The starting design was an antibody Fv, paired with a cold-shock protein from Chitinophaga, and it had no dependable modelled position on that target. Every structure and outcome described here came from computation, and no affinity was measured.

Target: MRHAAPVSERYNGTIKWFNIIKGYGFITRDVDGLDLFVHFSDFDGLAGLFTHEGQRVSFEAEMGPKGLQARNVRRL

Starting design: VH: EVQLVESGGGLVQPGGSLRLSCSASGFPFRFSTMHWVRQVPGKGLVWISFTLRLGILIAYADSVRGRFIISRDNAKNTLYLEMNNLRGEDTAVYYCARTFGDSEDWGQGTLVTVSS VL: DIQLTQSPDSLAVSLGERATINCKSSQSLLDEKINEQDLNWYQQRPGQPPRLLIHWASTRASGVPDRFSGSGFGTDFTLTITSLQAEDVAIYYCQQDKGIVFTFGQGTKLEIK

Co-folded model of the target and the binder:
């Protein structure tokens, strides 16, 4: 019998801005208005390659070296 | 293990053309930004060009714009630099480099000599 | 284009001592959207390709020893190497990626005295 993997809490938010050349930006989280850093490689699949300001997303949050960071980002 | 191997360097006359290749392995090539950077022997580094992930944007240094063409073949994991109308000041070691998030990798370089 | 000027052009430092390399930019490298400096430092050992040491002026790349540190703001930046070791003999370059066109400083050669 296998244990289920832990389910990380997911949040909704909006891409605040995204620098397509450098491949990063910020998400404003709905529940508290905090900004989380996001890199295109933290998106599921290809979504991060074409992300833009105003894109609605869901994600997991973790504390990184430079503050809150989004992981497993998916387009809504 | 990430590997970047440049090839195609050599001796060419002024006004001539040469095509460099960079063969990549050990990472998802199509999701990486790829760069060409050159270094005149005994001198500093000069950035030439990049092609963003998937090839969605390309940029060039002013000194090579209109003469050099960067391209990528994501199916073959290969980056190219077509160099046209070569000049003496283009003599350098040409490096291929990869960036992806915090990761950055460089090849060993290939020498291009432009001389009569 | 954004010009970067390093000083000194070369320096010799005794083993175990401290080396300081400066970089000045012709324009501010502050990215106001993320409040980070778009200034990187590279090491190039003899006969090797360049290696990223520092990005965002002060953040060490993976695998870089903590004796390497960066600081600075706007147009003035510093790379500091403490407890200098023999493997630190190299040419050091600052590089900016604020603009679409990337540029390097002219390089600083570090030798053991």
């Amino acid at each position: 019998m296998r244990h289920a993997a832990p389910v990380s809490e997911r949040y909704n938010g909006t891409i605040k801005w995204f620098n397509i050349i450098k491949g990063y930006g910020f998400i404003t989280r709905d529940v508290d208005g905090l900004d989380l850093f996001v890199h295109f490689s933290d998106f599921d699949g290809l979504a991060g390659l074409f992300t833009h300001e105003g894109q609605r997303v869901s994600f997991e949050a973790e504390m990184g070296p430079k503050g809150l960071q989004a992981r497993n980002v998916r387009r809504l | 293990e990430v590997q970047l191997v440049e090839s195609g360097g050599g001796l060419v006359q002024p006004g001539g053309s040469l095509r460099l290749s960079c063969s990549a392995s050990g990472f998802p090539f199509r999701f990486s930004t790829m760069h060409w950077v050159r270094q005149v022997p005994g001198k500093g580094l000069v950035w030439i060009s990049f092609t963003l992930r998937l090839g969605i944007l390309i940029a060039y240094a002013d000194s090579v714009r209109g003469r050099f063409i960067i391209s990528r073949d994501n199916a073959k994991n290969t980056l190219y630099l077509e160099m046209n109308n070569l000049r003496g000041e283009d003599t350098a070691v040409y490096y291929c480099a990869r960036t992806f998030g915090d990761s950055e990798d460089w090849g060993q370089g290939t020498l291009v000599t432009v001389s009569s | 284009d954004i010009q970067l000027t390093q000083s000194p052009d070369s320096l010799a430092v005794s083993l175990g001592e401290r080396a300081t390399i400066n970089c000045k930019s012709s324009q501010s490298l502050l990215d106001e959207k993320i409040n980070e400096q778009d200034l990187n430092w590279y090491q190039q050992r003899p006969g090797q390709p360049p290696r990223l040491l520092i990005h965002w002026a002060s953040t060490r790349a993976s695998g870089v020893p903590d004796r390497f540190s960066g600081s600075g703001f706007g147009t003035d930046f510093t790379l500091t190497i403490t407890s200098l070791q023999a493997e630190d003999v190299a040419i050091y370059y600052c590089q900016q990626d604020k603009g679409i066109v990337f540029t390097f400083g002219q390089g600083t050669k570090l030798e053991i005295k």

Numbering runs sequentially along each chain and follows no antibody scheme. Binder residues are marked VH or VL, and unmarked residues are the target's. Each step edited the baseline, meaning the best design so far.

Step 1 was VH R53Y. Basically, it pushed predicted binding nowhere. An aromatic ring replaced a flexible cation in CDR-H2, but neither version settled on the target, so there were no reliable contacts to compare. The baseline stayed.

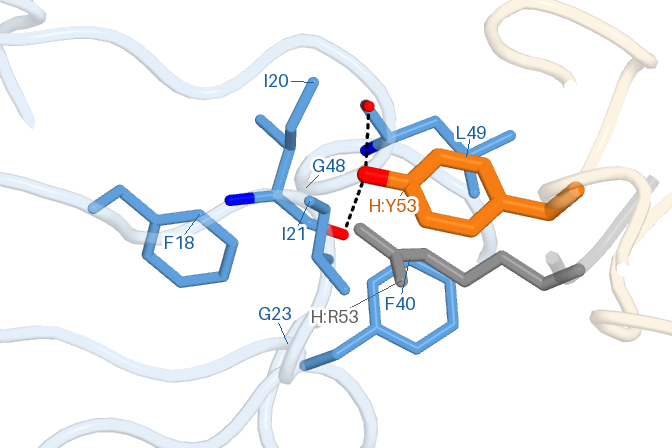
VH R53Y is shown near target I20, I21, G23 and F40, with the old side chain gray, the new one orange and target residues blue. In every panel, a dashed line is a polar contact in that particular model; the text follows the consensus of the predictions, so the two can differ.

Step 2 was VH F50S+L57F+G101I. Relative to the baseline, it seemed to disfavor the modelled complex. It removed one ring from CDR-H2, added another and put a branched side chain in CDR-H3. With placement still uncertain, contacts could not explain the decline, and the edits were dropped.

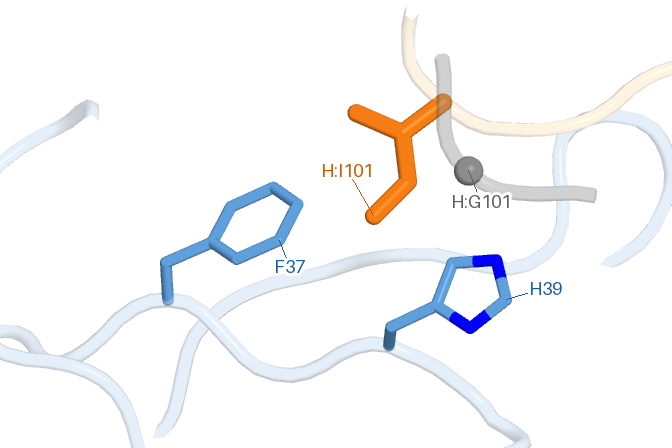
VH G101I is shown with target F37 and H39, the old binder laid onto the new pose.

Step 3 assessed VH F31L+R53Y with VL K33R, and predicted binding was stronger than the baseline's. A defined pose emerged. VH L31 lay against F40, while VH Y53 hydrogen-bonded to the backbone of I20 and rested on G23 and F40. VL R33 lay against W17, a pairing that suits arginine's flat, charged end. The tyrosine had not sufficed alone, so the gain belonged to the combination, which became the baseline.

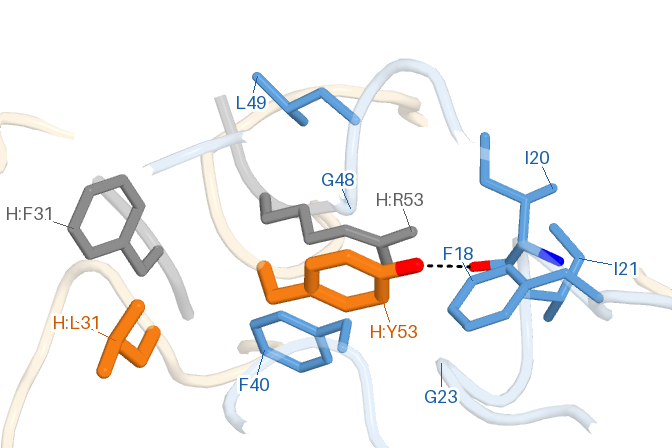
VH R53Y and VH F31L are shown with target residues including I20, G23 and F40.

Step 4 was VH Y53F+L54F with VL R33L. In the prediction, it appeared to compromise binding severely, and the defined pose vanished. The edits removed the hydroxyl available to the I20 backbone, enlarged a leucine that had fitted against L46 and L49, and took away the cation beside W17. Any of these could have mattered, and none was kept.

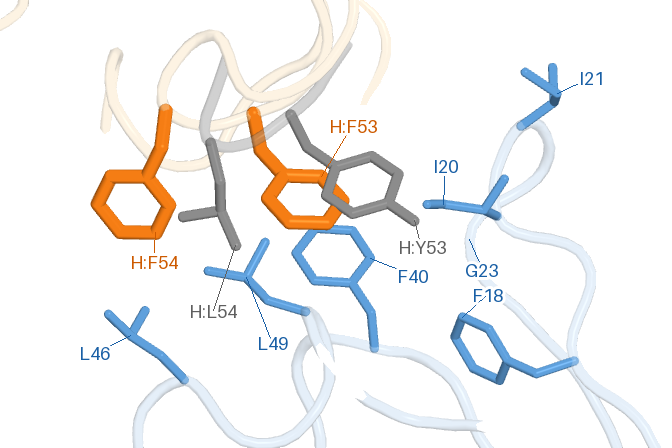
VH Y53F and VH L54F are shown near target I20, F40, L46 and L49, the variant laid onto the earlier design's pose.

Step 5 was VH G101K. The computed result was tighter binding. Glycine had only grazed H39, whereas lysine lay against it. The long side chain probably supplied contact surface that glycine could not. This single edit joined the baseline.

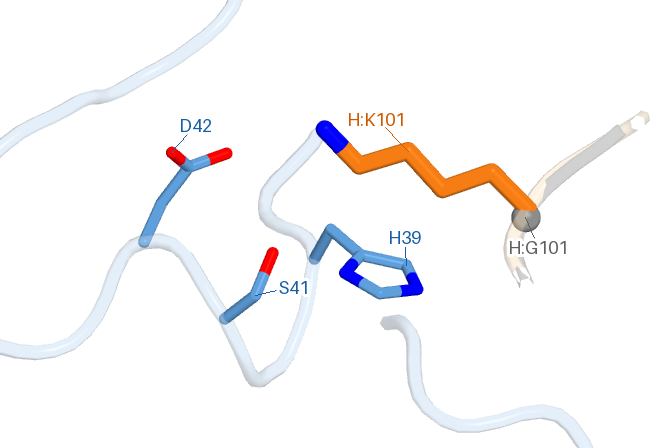
VH G101K is shown with target H39, S41 and D42.

Step 6 was VH L54G+I56L. Basically, it pushed predicted binding upward. VH L54 had contacted L46 and L49, and VH I56 had contacted I20, yet their replacements merely brushed L49. Elsewhere, VH K101 gained a salt bridge to D42. Trimming CDR-H2 may have let the Fv settle differently, trading local packing for a charge pair. Both edits were carried forward.

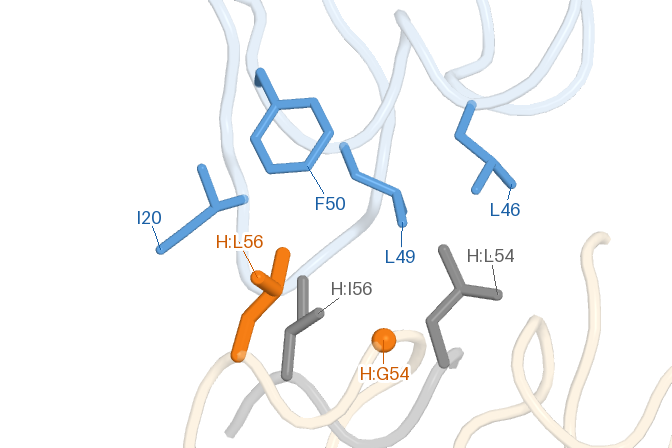
VH I56L and VH L54G are shown with target I20, L46, L49 and F50.

Step 7 was VH F100V. Relative to the baseline, it seemed to disfavor the modelled complex strongly. Phenylalanine had covered F40 and S41, but valine only skimmed S41. New contacts from VH R30 and VH L31 to L46, and from VL W56 to F37, did not compensate. Valine was probably too short to replace the ring on this patch, and the baseline stood.

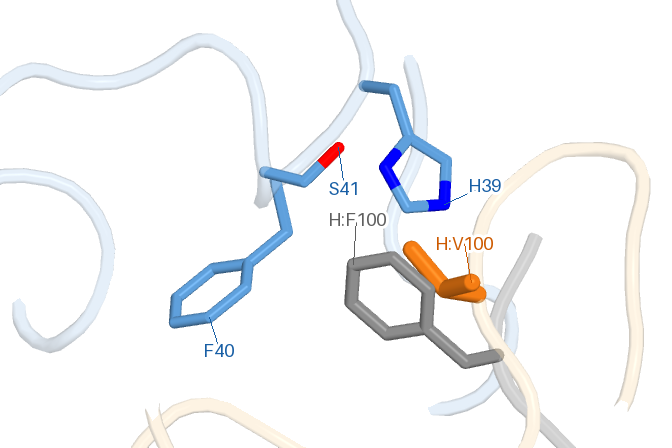
VH F100V is shown with target H39, F40 and S41.

Step 8 assessed VH I58T with VL R33K+K98H, and predicted binding was on par with the baseline's. VH position 58 had no lasting contact either way, and VL position 98 lost only a glancing touch on K22. VL K33 lay against W17 as arginine had, suggesting that either long cation could serve there. The baseline was unchanged.

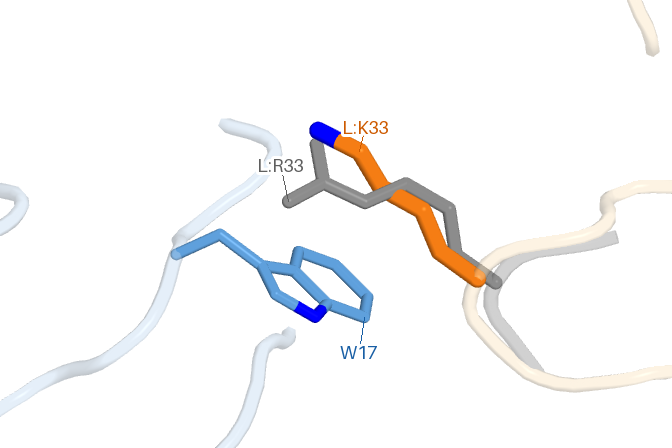
VL R33K is shown with target W17.

Step 9 was VH L31E. In the prediction, it appeared to compromise binding. Leucine had by now been touching both F40 and L49, while glutamate retained only F40. A carboxylate is costly to bury among nonpolar side chains, which probably added to the loss. Leucine stayed.

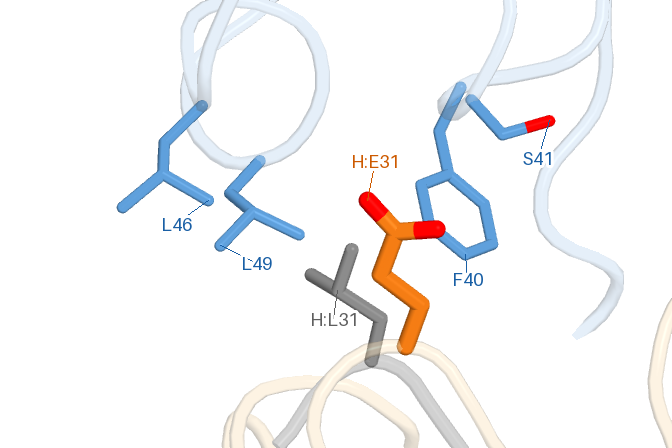
VH L31E is shown with target F40, S41, L46 and L49.

Step 10 was VL V101P+F102Y. The computed result was tighter binding. Neither old CDR-L3 residue had held a contact, nor did the proline, and the tyrosine only just reached I21. So little contact did not explain the gain, though proline may have stiffened the loop. The pair entered the baseline.

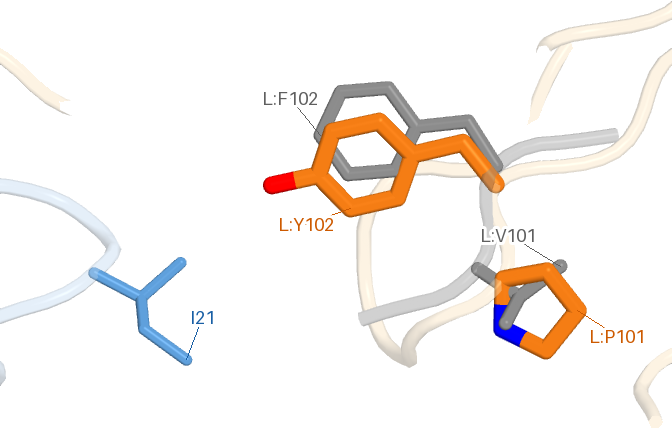
VL F102Y and VL V101P are shown with target I21.

Step 11 was VH T99S+F100L. Basically, it pushed predicted binding downward. VH position 99 stayed clear of the target. VH F100 had spanned H39, F40 and S41, but leucine reached only F40. Other contacts shifted too: VH L31 traded F40 for L46, VH L56 lost a contact it had developed with I20, VL W56 met F37, and VL T59 hydrogen-bonded to K66. As with valine, losing the ring was a plausible cause, and the pair was discarded.

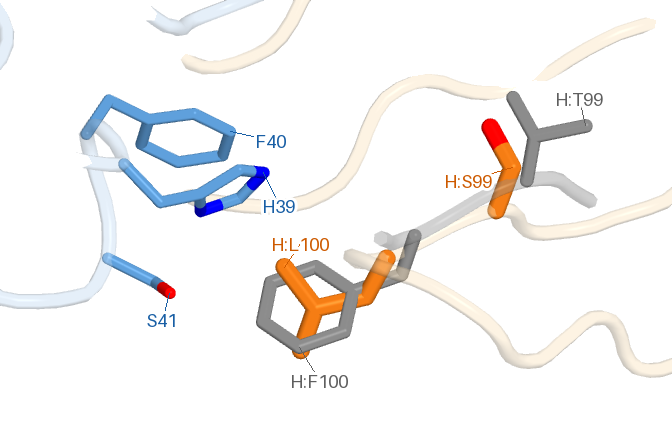
VH F100L and VH T99S are shown with target H39, F40 and S41.

Step 12 was VH F100L with VL I34V. Relative to the baseline, it seemed to disfavor the modelled complex. Again leucine kept F40 but gave up H39 and S41. VL I34 had touched three aromatics, W17, Y24 and F26, and the shorter valine missed F26. This step alone could not divide the blame, and neither edit was retained.

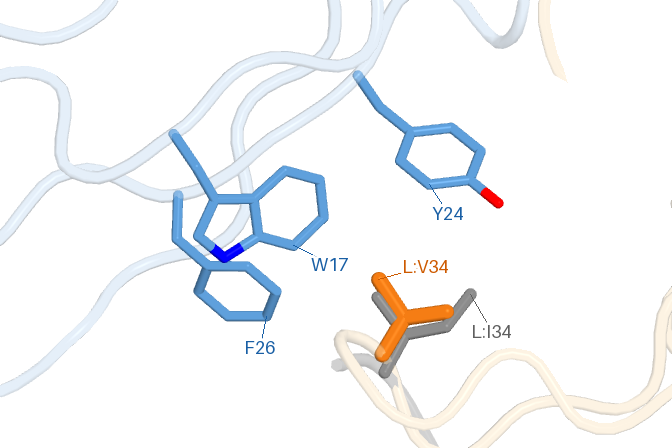
VL I34V is shown with target W17, Y24 and F26.

Step 13 assessed VH Y53F with VL D38V, and predicted binding was far weaker than the baseline's. No dependable pose remained. VH Y53 had hydrogen-bonded to the I20 backbone while nestling among I20, G23, F40 and L49, and VL D38 had formed a salt bridge with K22. Both replacements removed the polar group needed for such a bond. Both variants carrying VH Y53F had lost their pose, which suggested a role for the hydroxyl, although neither isolated it. The baseline held.

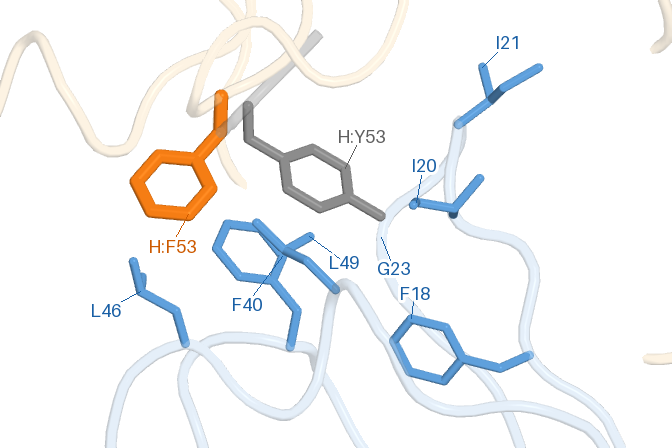
VH Y53F is shown with target residues including I20, G23, F40 and L49.

Step 14 was VH S103D with VL I34V. In the prediction, it appeared to be neutral. Neither serine nor aspartate at VH position 103 engaged the target consistently, and VL V34 again kept W17 and Y24 while missing F26. That contact looked dispensable, but the baseline was not replaced.

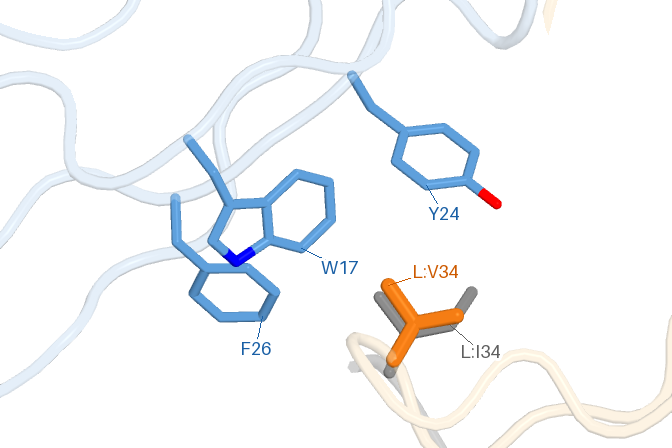
VL I34V is shown beside target W17, Y24 and F26.

Step 15 was VH F50M with VL D97Y. The computed result was weaker binding. VH F50 had leaned on I21, which methionine scarcely reached, and VH L57 lost I21 as well. VL D97 had held K22 through a salt bridge and a backbone hydrogen bond, whereas tyrosine only grazed it. A new salt bridge from VL D31 to K22 and a hydrogen bond from VL T59 to K66 did not make up the difference. Either edit could have been responsible, and both were dropped.

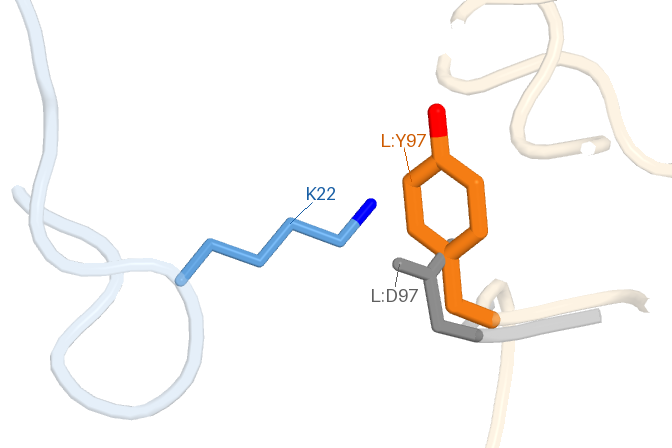
VL D97Y is shown with target K22.

Step 16 was VL I34V alone. Basically, it pushed predicted binding nowhere. Valine kept W17 and Y24 and lost F26, while VL T59 gained a hydrogen bond to K66. The baseline stayed. Because this edit was tolerated alone, VH F100L became the likelier cause of the decline in step 12.

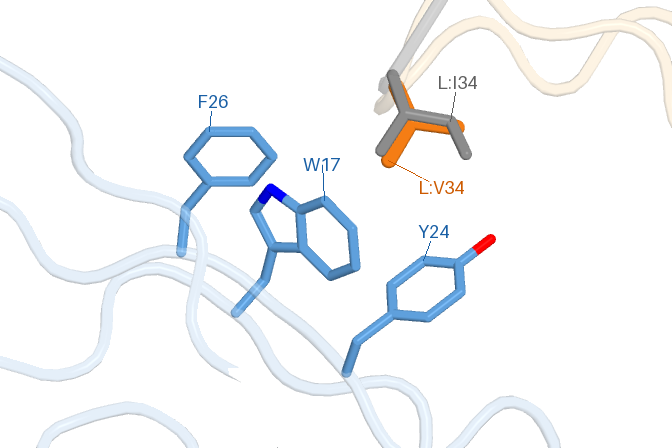
VL I34V is shown against target W17, Y24 and F26.

The best design overall was the baseline from step 10, carrying VH F31L+R53Y+L54G+I56L+G101K and VL K33R+V101P+F102Y. Its predicted binding was far better than the start's, although its modelled interface was only moderately certain.

Final design: VH: EVQLVESGGGLVQPGGSLRLSCSASGFPFRLSTMHWVRQVPGKGLVWISFTLYGGLLIAYADSVRGRFIISRDNAKNTLYLEMNNLRGEDTAVYYCARTFKDSEDWGQGTLVTVSS VL: DIQLTQSPDSLAVSLGERATINCKSSQSLLDERINEQDLNWYQQRPGQPPRLLIHWASTRASGVPDRFSGSGFGTDFTLTITSLQAEDVAIYYCQQDKGIPYTFGQGTKLEIK

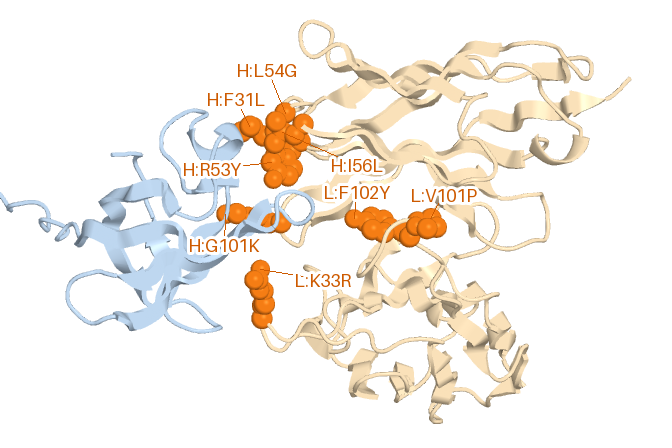
The whole final complex is shown with the target pale blue, the binder pale orange and side chains that differ from the start as orange spheres.

On the VH side, the predictions favored nonpolar and aromatic cover for I20, I21 and F40. The clearest preferences were for phenylalanine at VH 100, across H39, F40 and S41, leucine over glutamate at VH 31, and lysine over glycine at VH 101, within reach of H39 and D42. The favored designs also had VH Y53 bonded to the I20 backbone. In the final model, VH F50, L52, L56 and L57 surrounded I20 and I21, and the loop accommodated glycine at VH 54.

On the VL side, the predictions favored designs with a long cation at VL 33 against W17 and a branched nonpolar residue, isoleucine or valine, at VL 34 on W17 and Y24. Acids met the target's lysines, with VL D38 and D97 at K22 and VL E36 at K66, while VL W56 covered Y24 and K66.

The changes to avoid, by these predictions, were a smaller aliphatic residue at VH 100 and an acid at VH 31. Removing the VH Y53 hydroxyl or either aspartate facing K22 also looked risky, though each was tested only alongside other edits.